Minibinder designs against a DUF1844 domain-containing protein

The target is a DUF1844 domain-containing protein from Thermodesulfobacteriota.

Target sequence: MTEDKTEQSRREAEEARAKKAKDDAEKASQKMGDSVFPPVDFSSFVLSLSHAAMMHLGQIPDPQTGETQTNVGFARHTIDTIAMLQEKTKGNLESDEKQLLDNILTELRLAFVRLAK

Starting binder sequence: SRRRRKRRAIRRLIRLYRRLRRIYRILNIAIRILEAIVAELEADDDDDDDDDDEEAIAALRAIIAVLRQIRTAIFEQIFITKMKLRFVLQRQ

Computed backbone of the complex, before any changes:
């Protein structure tokens, strides 16, 4: 609290440089993502949720650690989210999209039952 | 024709999968190298004046954090691409 003004100024300068480095890296990341990733579509969005559910079910490792972890509550929540999307989109999906949703929910629910016993 | 469109879709998905896997490997290498550099800089506790080291470490950690976010997104896209390929192949 009684810190020297010069020391505080140095700390603020370090923080500003770190923030700039982060902002610059984020700009480069955005430019790379725009050129690498395919366009979004509904099937990709649902599969993104399926990916999260599979991670919570311990079926897919965390890419940061290489390890799997189960979280039954998060798995159920994510599956329920996909089921809610199925209901909200009923009658408004292409045949391929409907089949994908049906298949994904069946697979996830089966995996959930195995995990929860 | 439907068969021709299916073959083109499969080829696009395979090319995307290969590209994503290659980027994932490059990101892993880059992250590992940067983490090693940070570890070396942190291990140099004997240095009395390290304002430059602290600034360099902070900048490197920020870069590593962004690369890890990209790697996570690429990992997810690999999963999505594999699932789309599986789904297309099963629809015969």
């Amino acid at each position: 609290m009684t810190e020297d003004k010069t020391e505080q100024s140095r700390r603020e300068a370090e923080e500003a440089r770190a923030k700039k480095a982060k902002d610059d890296a984020e700009k480069a990341s955005q430019k790379m993502g725009d050129s690498v990733f395919p366009p979004v579509d509904f099937s990709s969005f649902v599969l993104s949720l399926s990916h999260a559910a599979m991670m919570h079910l311990g079926q897919i490792p965390d890419p940061q650690t290489g390890e799997t972890q189960t979280n039954v509550g998060f798995a159920r929540h994510t599956i329920d989210t996909i089921a809610m999307l199925q209901e909200k989109t009923k009658g408004n999906l292409e045949s391929d999209e409907k089949q994908l949703l049906d298949n994904i929910l069946t697979e996830l629910r089966l995996a959930f039952v195995r995990l929860a016993k | 024709s439907r068969r021709r469109r299916k073959r083109r879709a499969i080829r696009r998905l395979i090319r995307l999968y290969r590209r994503l896997r290659r980027i994932y490997r490059i990101l892993n290498i880059a992250i590992r190298i940067l983490e090693a550099i940070v570890a070396e800089l942190e291990a140099d506790d004997d240095d009395d004046d390290d304002d430059d080291d602290e600034e360099a470490i902070a900048a490197l950690r920020a870069i590593i954090a962004v690369l890890r976010q990209i790697r996570t997104a690429i990992f997810e896209q690999i999963f999505i691409t594999k699932m789309k390929l599986r789904f297309v192949l099963q629809r015969q």

The structures and the effect of every mutation are inferred from computer predictions, not measured.

Design 1. The starting binder receives L16D, D51R, R71K and F79A. L16 rests on target P38, D51 has no steady contact, R71 grazes target P63 and Q64, and F79 lies against target S50, H51 and I60. Predicted affinity is far lower, and the mutations are dropped. The model cannot place this binder reliably. Losing two hydrophobic contacts, especially the large ring at 79, is a plausible cause.

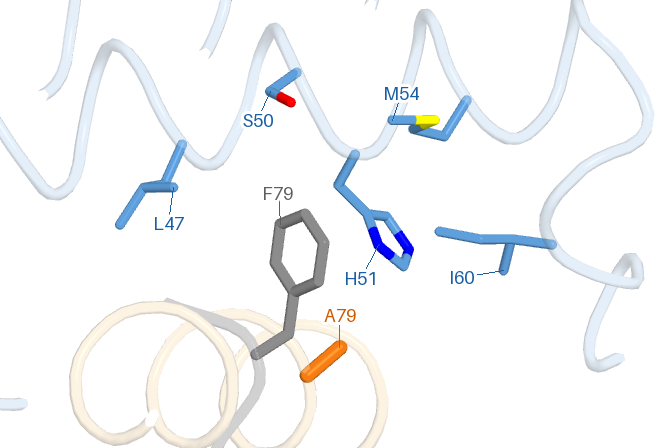
F79A beside target S50, H51 and I60, with the old side chain in gray, the new one in orange and target residues in blue. Each close-up shows one of several predicted models, with close polar atoms joined by dashes; a bond that most other predictions lack is treated as absent in the text.

Design 2. D51N, E55A, R86P and F87Q are made in the starting binder. D51 and E55 have no regular partners, while R86 forms a salt bridge with target E107 and F87 contacts target Q99 and L100. The set is computed to be very unfavorable and is not kept. No clear binding mode emerges. Proline removes the charge pair and may distort helix 2, and glutamine replaces a hydrophobic ring.

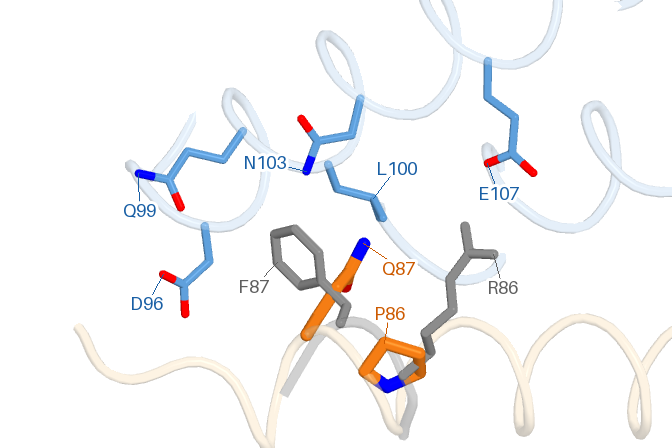
R86P and F87Q, laid onto the earlier pose, near target Q99, L100 and E107.

Design 3. I29R changes a helix 1 residue with no steady target contact. By the model, the binder is more likely to bind, and it becomes the working design. R29 has no steady contact either, but the pose shifts. Binder L16, R19 and I23 lose their contacts with target V36 and P38, while I23, I26 and I33 settle against target M32, A28 and A21, respectively. The benefit seems indirect, perhaps arising from this new seating of helix 1.

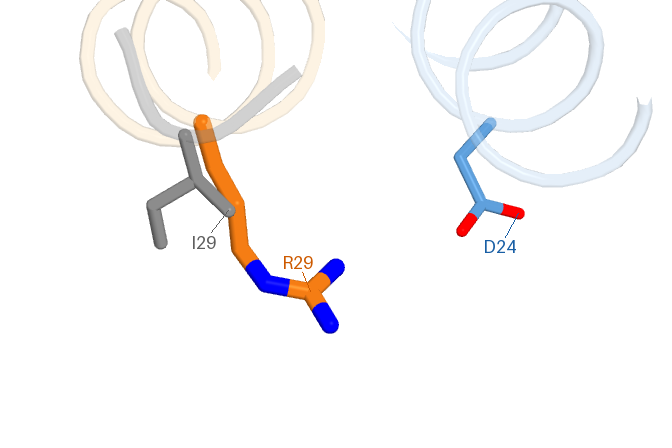
I29R near target D24, with the old binder laid onto the new pose.

Design 4. This design adds Y24G, I63M, R68M and M83I. Y24 brushes target P63, I63 contacts target K22, R68 hydrogen bonds to target Q64, and M83 sits on target L47. The result is much less likely to bind, by the model, and is discarded. Its position on the target is uncertain. Methionine cannot reproduce arginine's hydrogen bonds and glycine may weaken helix 1, but the four effects cannot be separated.

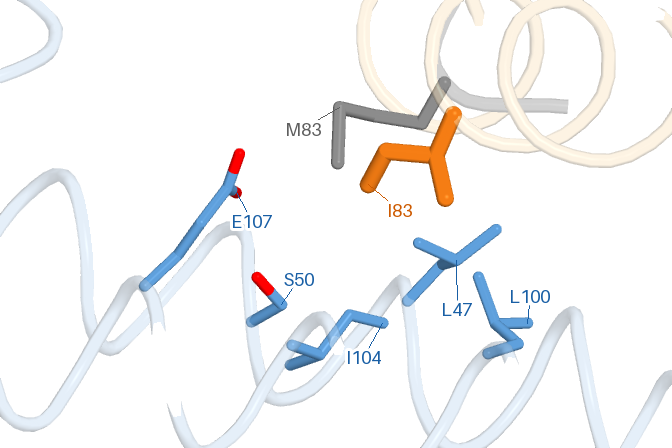
M83I, laid onto the earlier pose, near target L47, L100 and I104.

Design 5. The mutations are I23V, A30K, E76R and I80E. I23 touches target A28 and M32, and A30 touches target A21. E76 hydrogen bonds to target S48 and lies against H51, while I80 fits against target P38, L47 and S48. Predicted affinity falls sharply, so the working design stands. The model finds no dependable arrangement. One likely problem is the charge placed at 80, against a largely nonpolar surface.

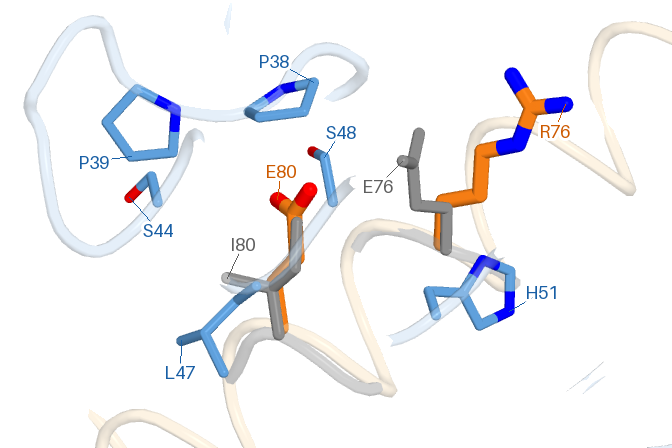
E76R and I80E, laid onto the earlier pose, near target L47, S48 and H51.

Design 6. L16R, D44E, T72D and F79Y are combined. L16 only skims target M32 and S35, and D44, in a loop, sits near the like-charged target E7. T72 contacts target P63 and hydrogen bonds to Q64, and F79 covers target S50, H51, M54 and I60. The combination is computed to be favorable, and all four join I29R in the working design. R16 hydrogen bonds to the backbone of target S35, and E44 forms a salt bridge with target R10, though it lies near E14. Y79 keeps most of the ring contacts and adds a hydrogen bond to target S50. D72 is left only grazing target P63, while binder E35 gains a hydrogen bond to target Q64. The new polar contacts probably help, but no one mutation can be credited.

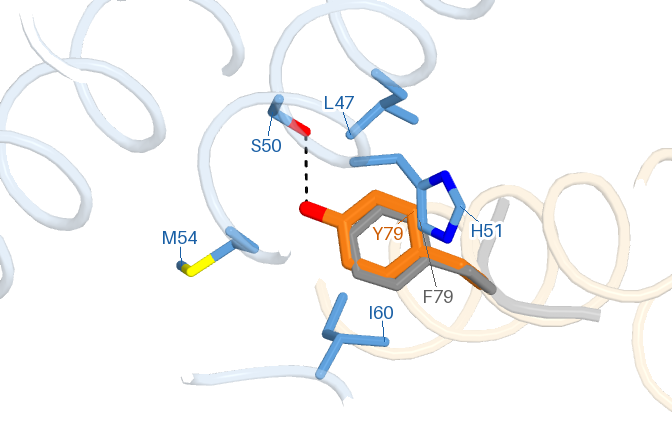
F79Y beside target S50, H51, M54 and I60.

Design 7. R16P, L20Y, E76R and F87V are introduced together. R16 and E76 hydrogen bond to target S35 and S48, respectively, L20 rests on target M32, and F87 lies across target D96, Q99 and L100. Predicted affinity is lower, and none is retained. Y20 picks up a hydrogen bond to the target S35 backbone, and V87 keeps the same neighbors. However, P16 loses contact and R76 touches target S48 and H51 without the hydrogen bond. These losses, or proline's strain on helix 1, may outweigh the gain.

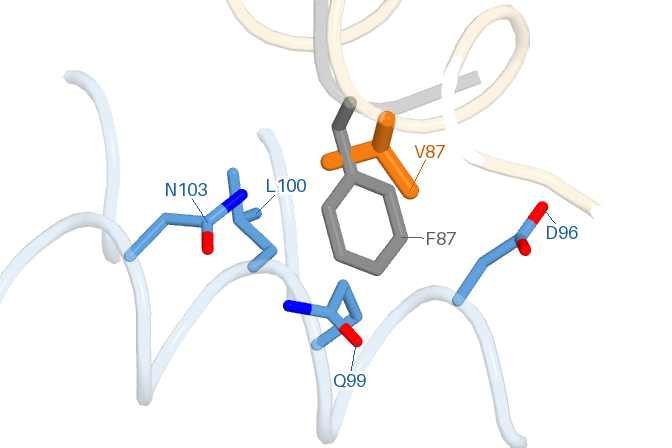
F87V beside target D96, Q99 and L100.

Design 8. F87Q alone replaces the ring that contacts target D96, Q99 and L100. The model rates this binder less likely to bind, so F87 stays. Q87 hydrogen bonds to the backbone of target D96 and still touches L100, but loses Q99. One hydrogen bond apparently does not make up for a broad hydrophobic surface.

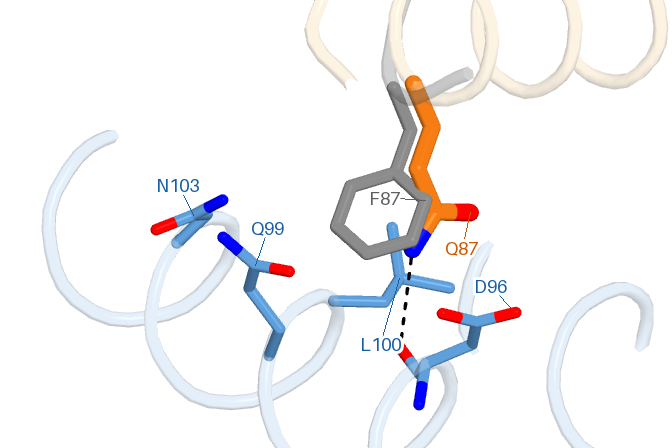
F87Q beside target D96, Q99 and L100.

Design 9. A59E puts a charge at a helix 2 position with no regular target partner. Predicted affinity is essentially unchanged, and the mutation is not carried forward. E59 also stays clear of the target, which probably explains why it is tolerated.

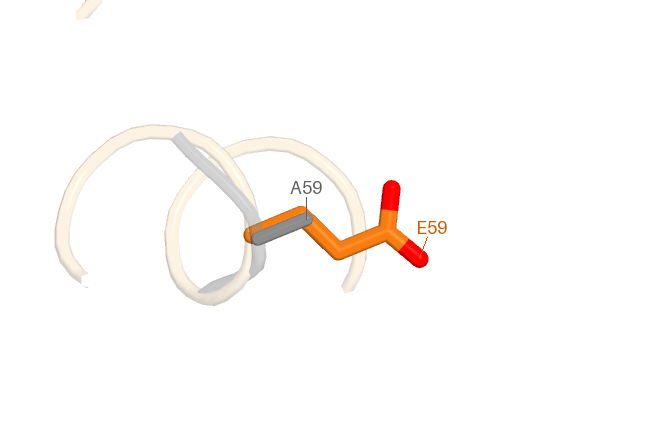
A59E, with no target residue close enough to be drawn.

Design 10. Y79W enlarges the ring that hydrogen bonds to target S50 and lies against H51 and I60. The swap is computed to be about neutral, and the working design keeps Y79. W79 loses the hydrogen bond but retains the packing and also reaches target L47. Extra contact may offset the lost bond, suggesting that a large ring matters more here than the hydroxyl.

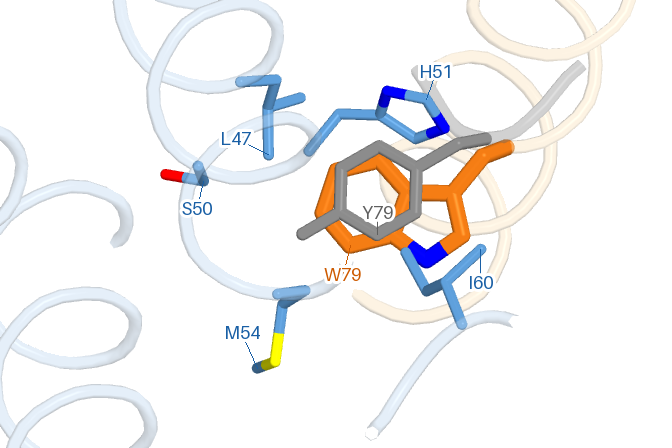
Y79W beside target L47, S50, H51 and I60.

Design 11. Y24W alters a helix 1 residue that only brushes target P63. The mutation is computed to be unfavorable and is dropped. W24 has no steady target contact. Binder E35 and R68 also lose hydrogen bonds to target Q64, and R71 loses its packing on target P63. The bulkier ring may disturb how neighboring side chains meet this loop.

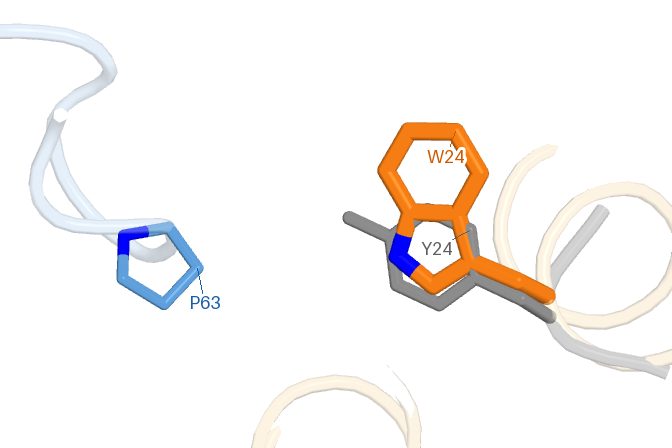
Y24W near target P63.

Design 12. R86I replaces the salt bridge partner of target E107. Predicted affinity drops, and R86 is retained. I86 makes no steady contact, and binder Q77 comes away from target P38. Isoleucine is short and uncharged, so the lost charge pair is the simplest explanation.

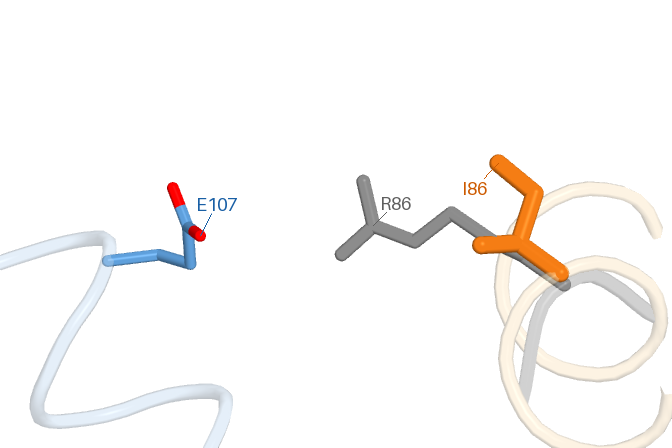
R86I near target E107.

Design 13. Helix 2 receives I70L, F75L, E76H and Q77K. I70 skims target S29, F75 contacts target H51, I60 and P63, E76 hydrogen bonds to target S48, and Q77 lies on target F37 and P38. By the model, binding is far less likely, and the set is discarded. The binder has no well-defined placement. Altering three consecutive interface residues probably costs too much of the fit around target S48 and H51.

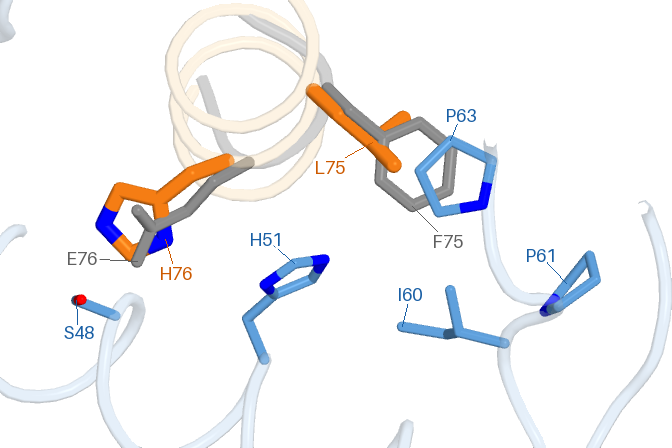
F75L and E76H, laid onto the earlier pose, near target S48, H51, I60 and P63.

Design 14. This design carries R16F, R19K, E76M and K84L. R16 and R19 hydrogen bond to the target backbone at S35 and K31, and E76 to target S48. K84 forms a salt bridge with target D41, hydrogen bonds to S44 and touches L47. Together the mutations are computed to be strongly unfavorable, and none is kept. No reliable complex is predicted. Three polar side chains become hydrophobic, which likely leaves their target partners unsatisfied.

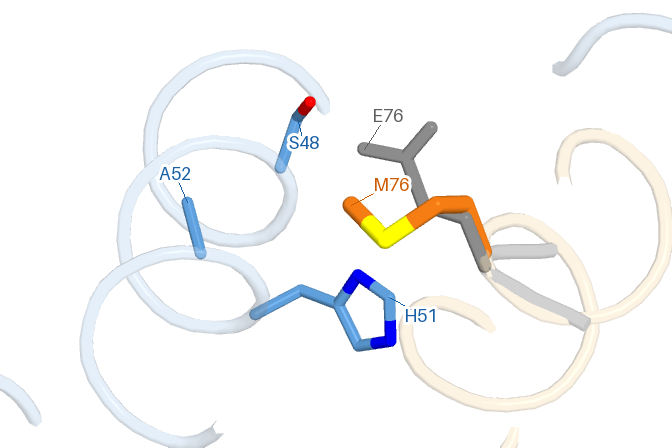
E76M, laid onto the earlier pose, near target S48, H51 and A52.

Design 15. I23A, A30S, I37M and L67R all face the target's first helix. I23 touches target A28 and M32, A30 touches target A21, I37 meets target R17 and A18, and L67 meets target A25. The binder is about as likely to bind as before, by the model, and the working design stands. None of the new residues holds a steady contact, and binder I26, L27 and I33 lose contacts too. Binder R16 gains target V36 and P38, and I63 gains target A25. These may compensate, or this patch may contribute little.

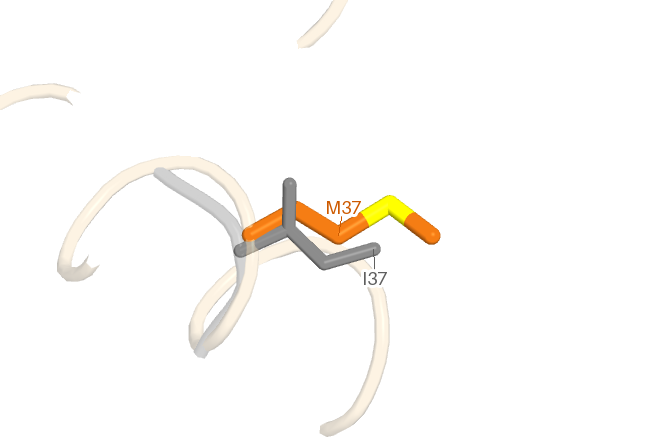
I37M, with the old binder laid onto the new pose and no target residue close enough to be drawn.

Design 16. The mutations are R68H, I70H, F75M and R86H. R68 hydrogen bonds to target Q64, I70 grazes target S29, F75 spans target H51, I60 and P63, and R86 pairs with target E107. Predicted affinity is much lower, so all four are dropped. H70 gains a hydrogen bond to target S29 and contact with M32. But H68 loses its hydrogen bond, M75 keeps only target P63, and H86 has no steady partner. Binder E35 and R71 also lose hydrogen bonds to target Q64. The accumulated losses likely dominate.

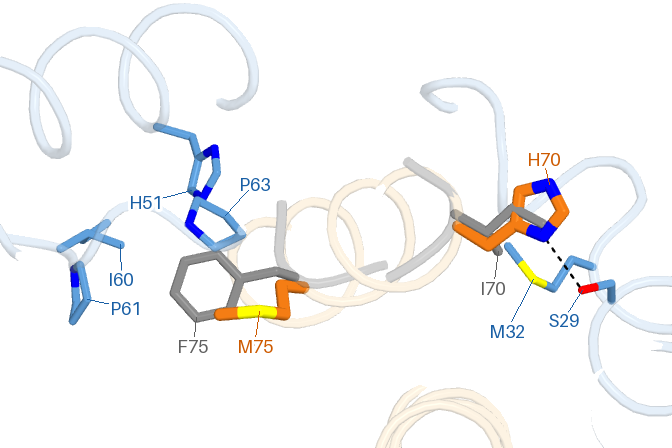
F75M and I70H near target S29, M32, H51, I60 and P63.

Design 17. Y24F, L60Y, K84M and R86L are made together. Y24 and L60 lightly touch target P63 and A18, respectively, while K84 and R86 form salt bridges with target D41 and E107. The model finds this design far less likely to bind, and it is set aside. F24 now rests on target P63, and Y60 remains peripheral. M84 keeps its packing on target S44 and L47 but no polar bonds, and L86 loses contact. Removing both salt bridges is the probable cause.

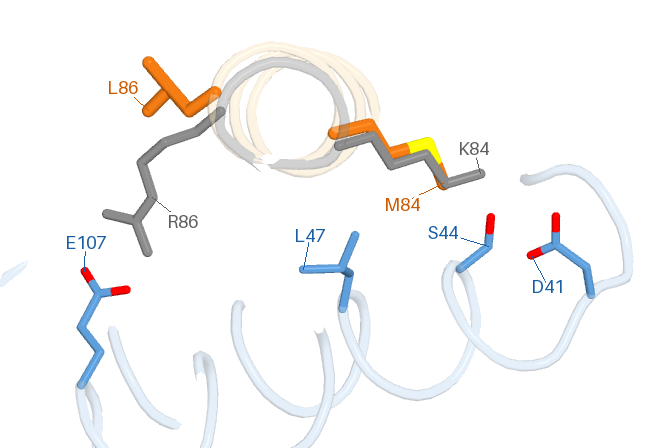
K84M and R86L near target D41, S44, L47 and E107.

Design 18. E76F replaces the glutamate that hydrogen bonds to target S48 and lies against H51. This single mutation is computed to be very unfavorable, and E76 stays. F76 touches only target H51. Other contacts rearrange: binder D72, Q77 and I80 gain some, while R16, E35 and R71 lose some. A rigid nonpolar ring cannot bond to the serine hydroxyl and may unsettle the surrounding fit.

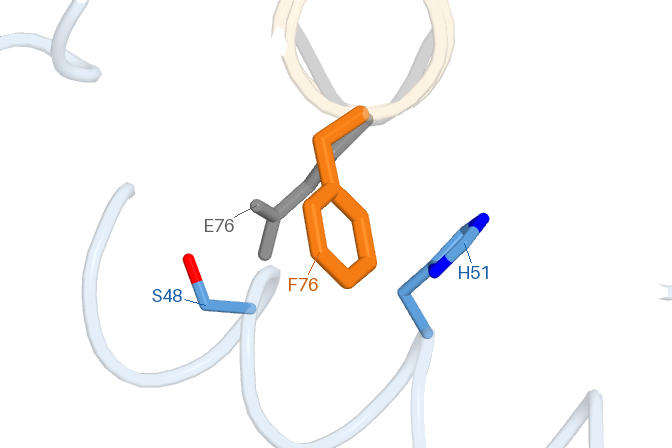
E76F beside target S48 and H51.

Design 19. I80L moves a branch point in the side chain that fits against target S44, L47 and S48. Predicted affinity is far lower, and I80 is kept. The model no longer settles on a binding mode, so no new contacts explain the result. Since the two residues are equally large and both hydrophobic, the site probably depends on isoleucine's shape.

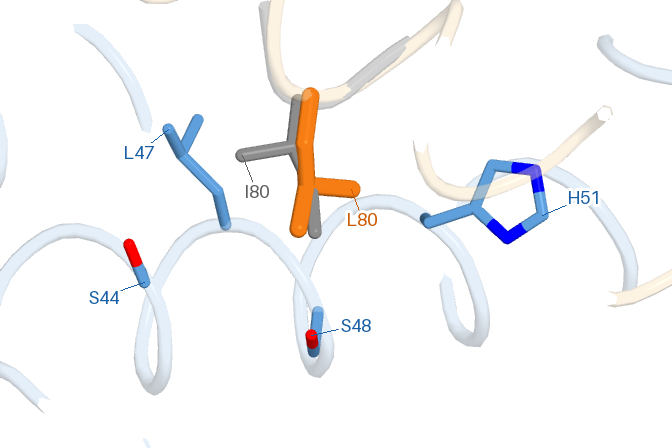
I80L, laid onto the earlier pose, near target S44, L47, S48 and H51.

The best overall is design 6, which carries L16R, I29R, D44E, T72D and F79Y. Its predicted affinity is far higher than the starting binder's, and its interface is modelled with confidence.

Final binder sequence: SRRRRKRRAIRRLIRRYRRLRRIYRILNRAIRILEAIVAELEAEDDDDDDDDDEEAIAALRAIIAVLRQIRDAIFEQIYITKMKLRFVLQRQ

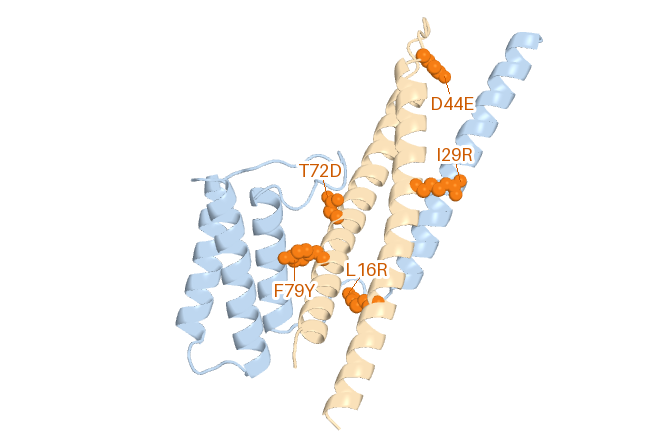
The final complex, with the target in pale blue, the binder in pale orange and side chains that differ from the start as orange spheres.

The predictions favor an interface carried by binder helix 2. Single mutations support glutamate at 76 for target S48, isoleucine at 80 against target S44, L47 and S48, arginine at 86 for target E107, and phenylalanine at 87 over target Q99 and L100. Position 79 suits a large aromatic ring against target S50, H51 and I60, with tyrosine and tryptophan about equal. Less directly, combined mutations support F75 against target H51, I60 and P63, K84 paired with target D41, and hydrogen bond partners for target Q64 such as R68.

Helix 1 appears more adaptable. The predictions favor arginine over isoleucine at 29, despite its lack of steady contact, and tolerate losing several hydrophobic contacts with the target's first helix. They argue against hydrophobic replacements for the polar anchors at 76, 84 and 86, glutamine at 87, tryptophan at 24, and even the conservative change to leucine at 80.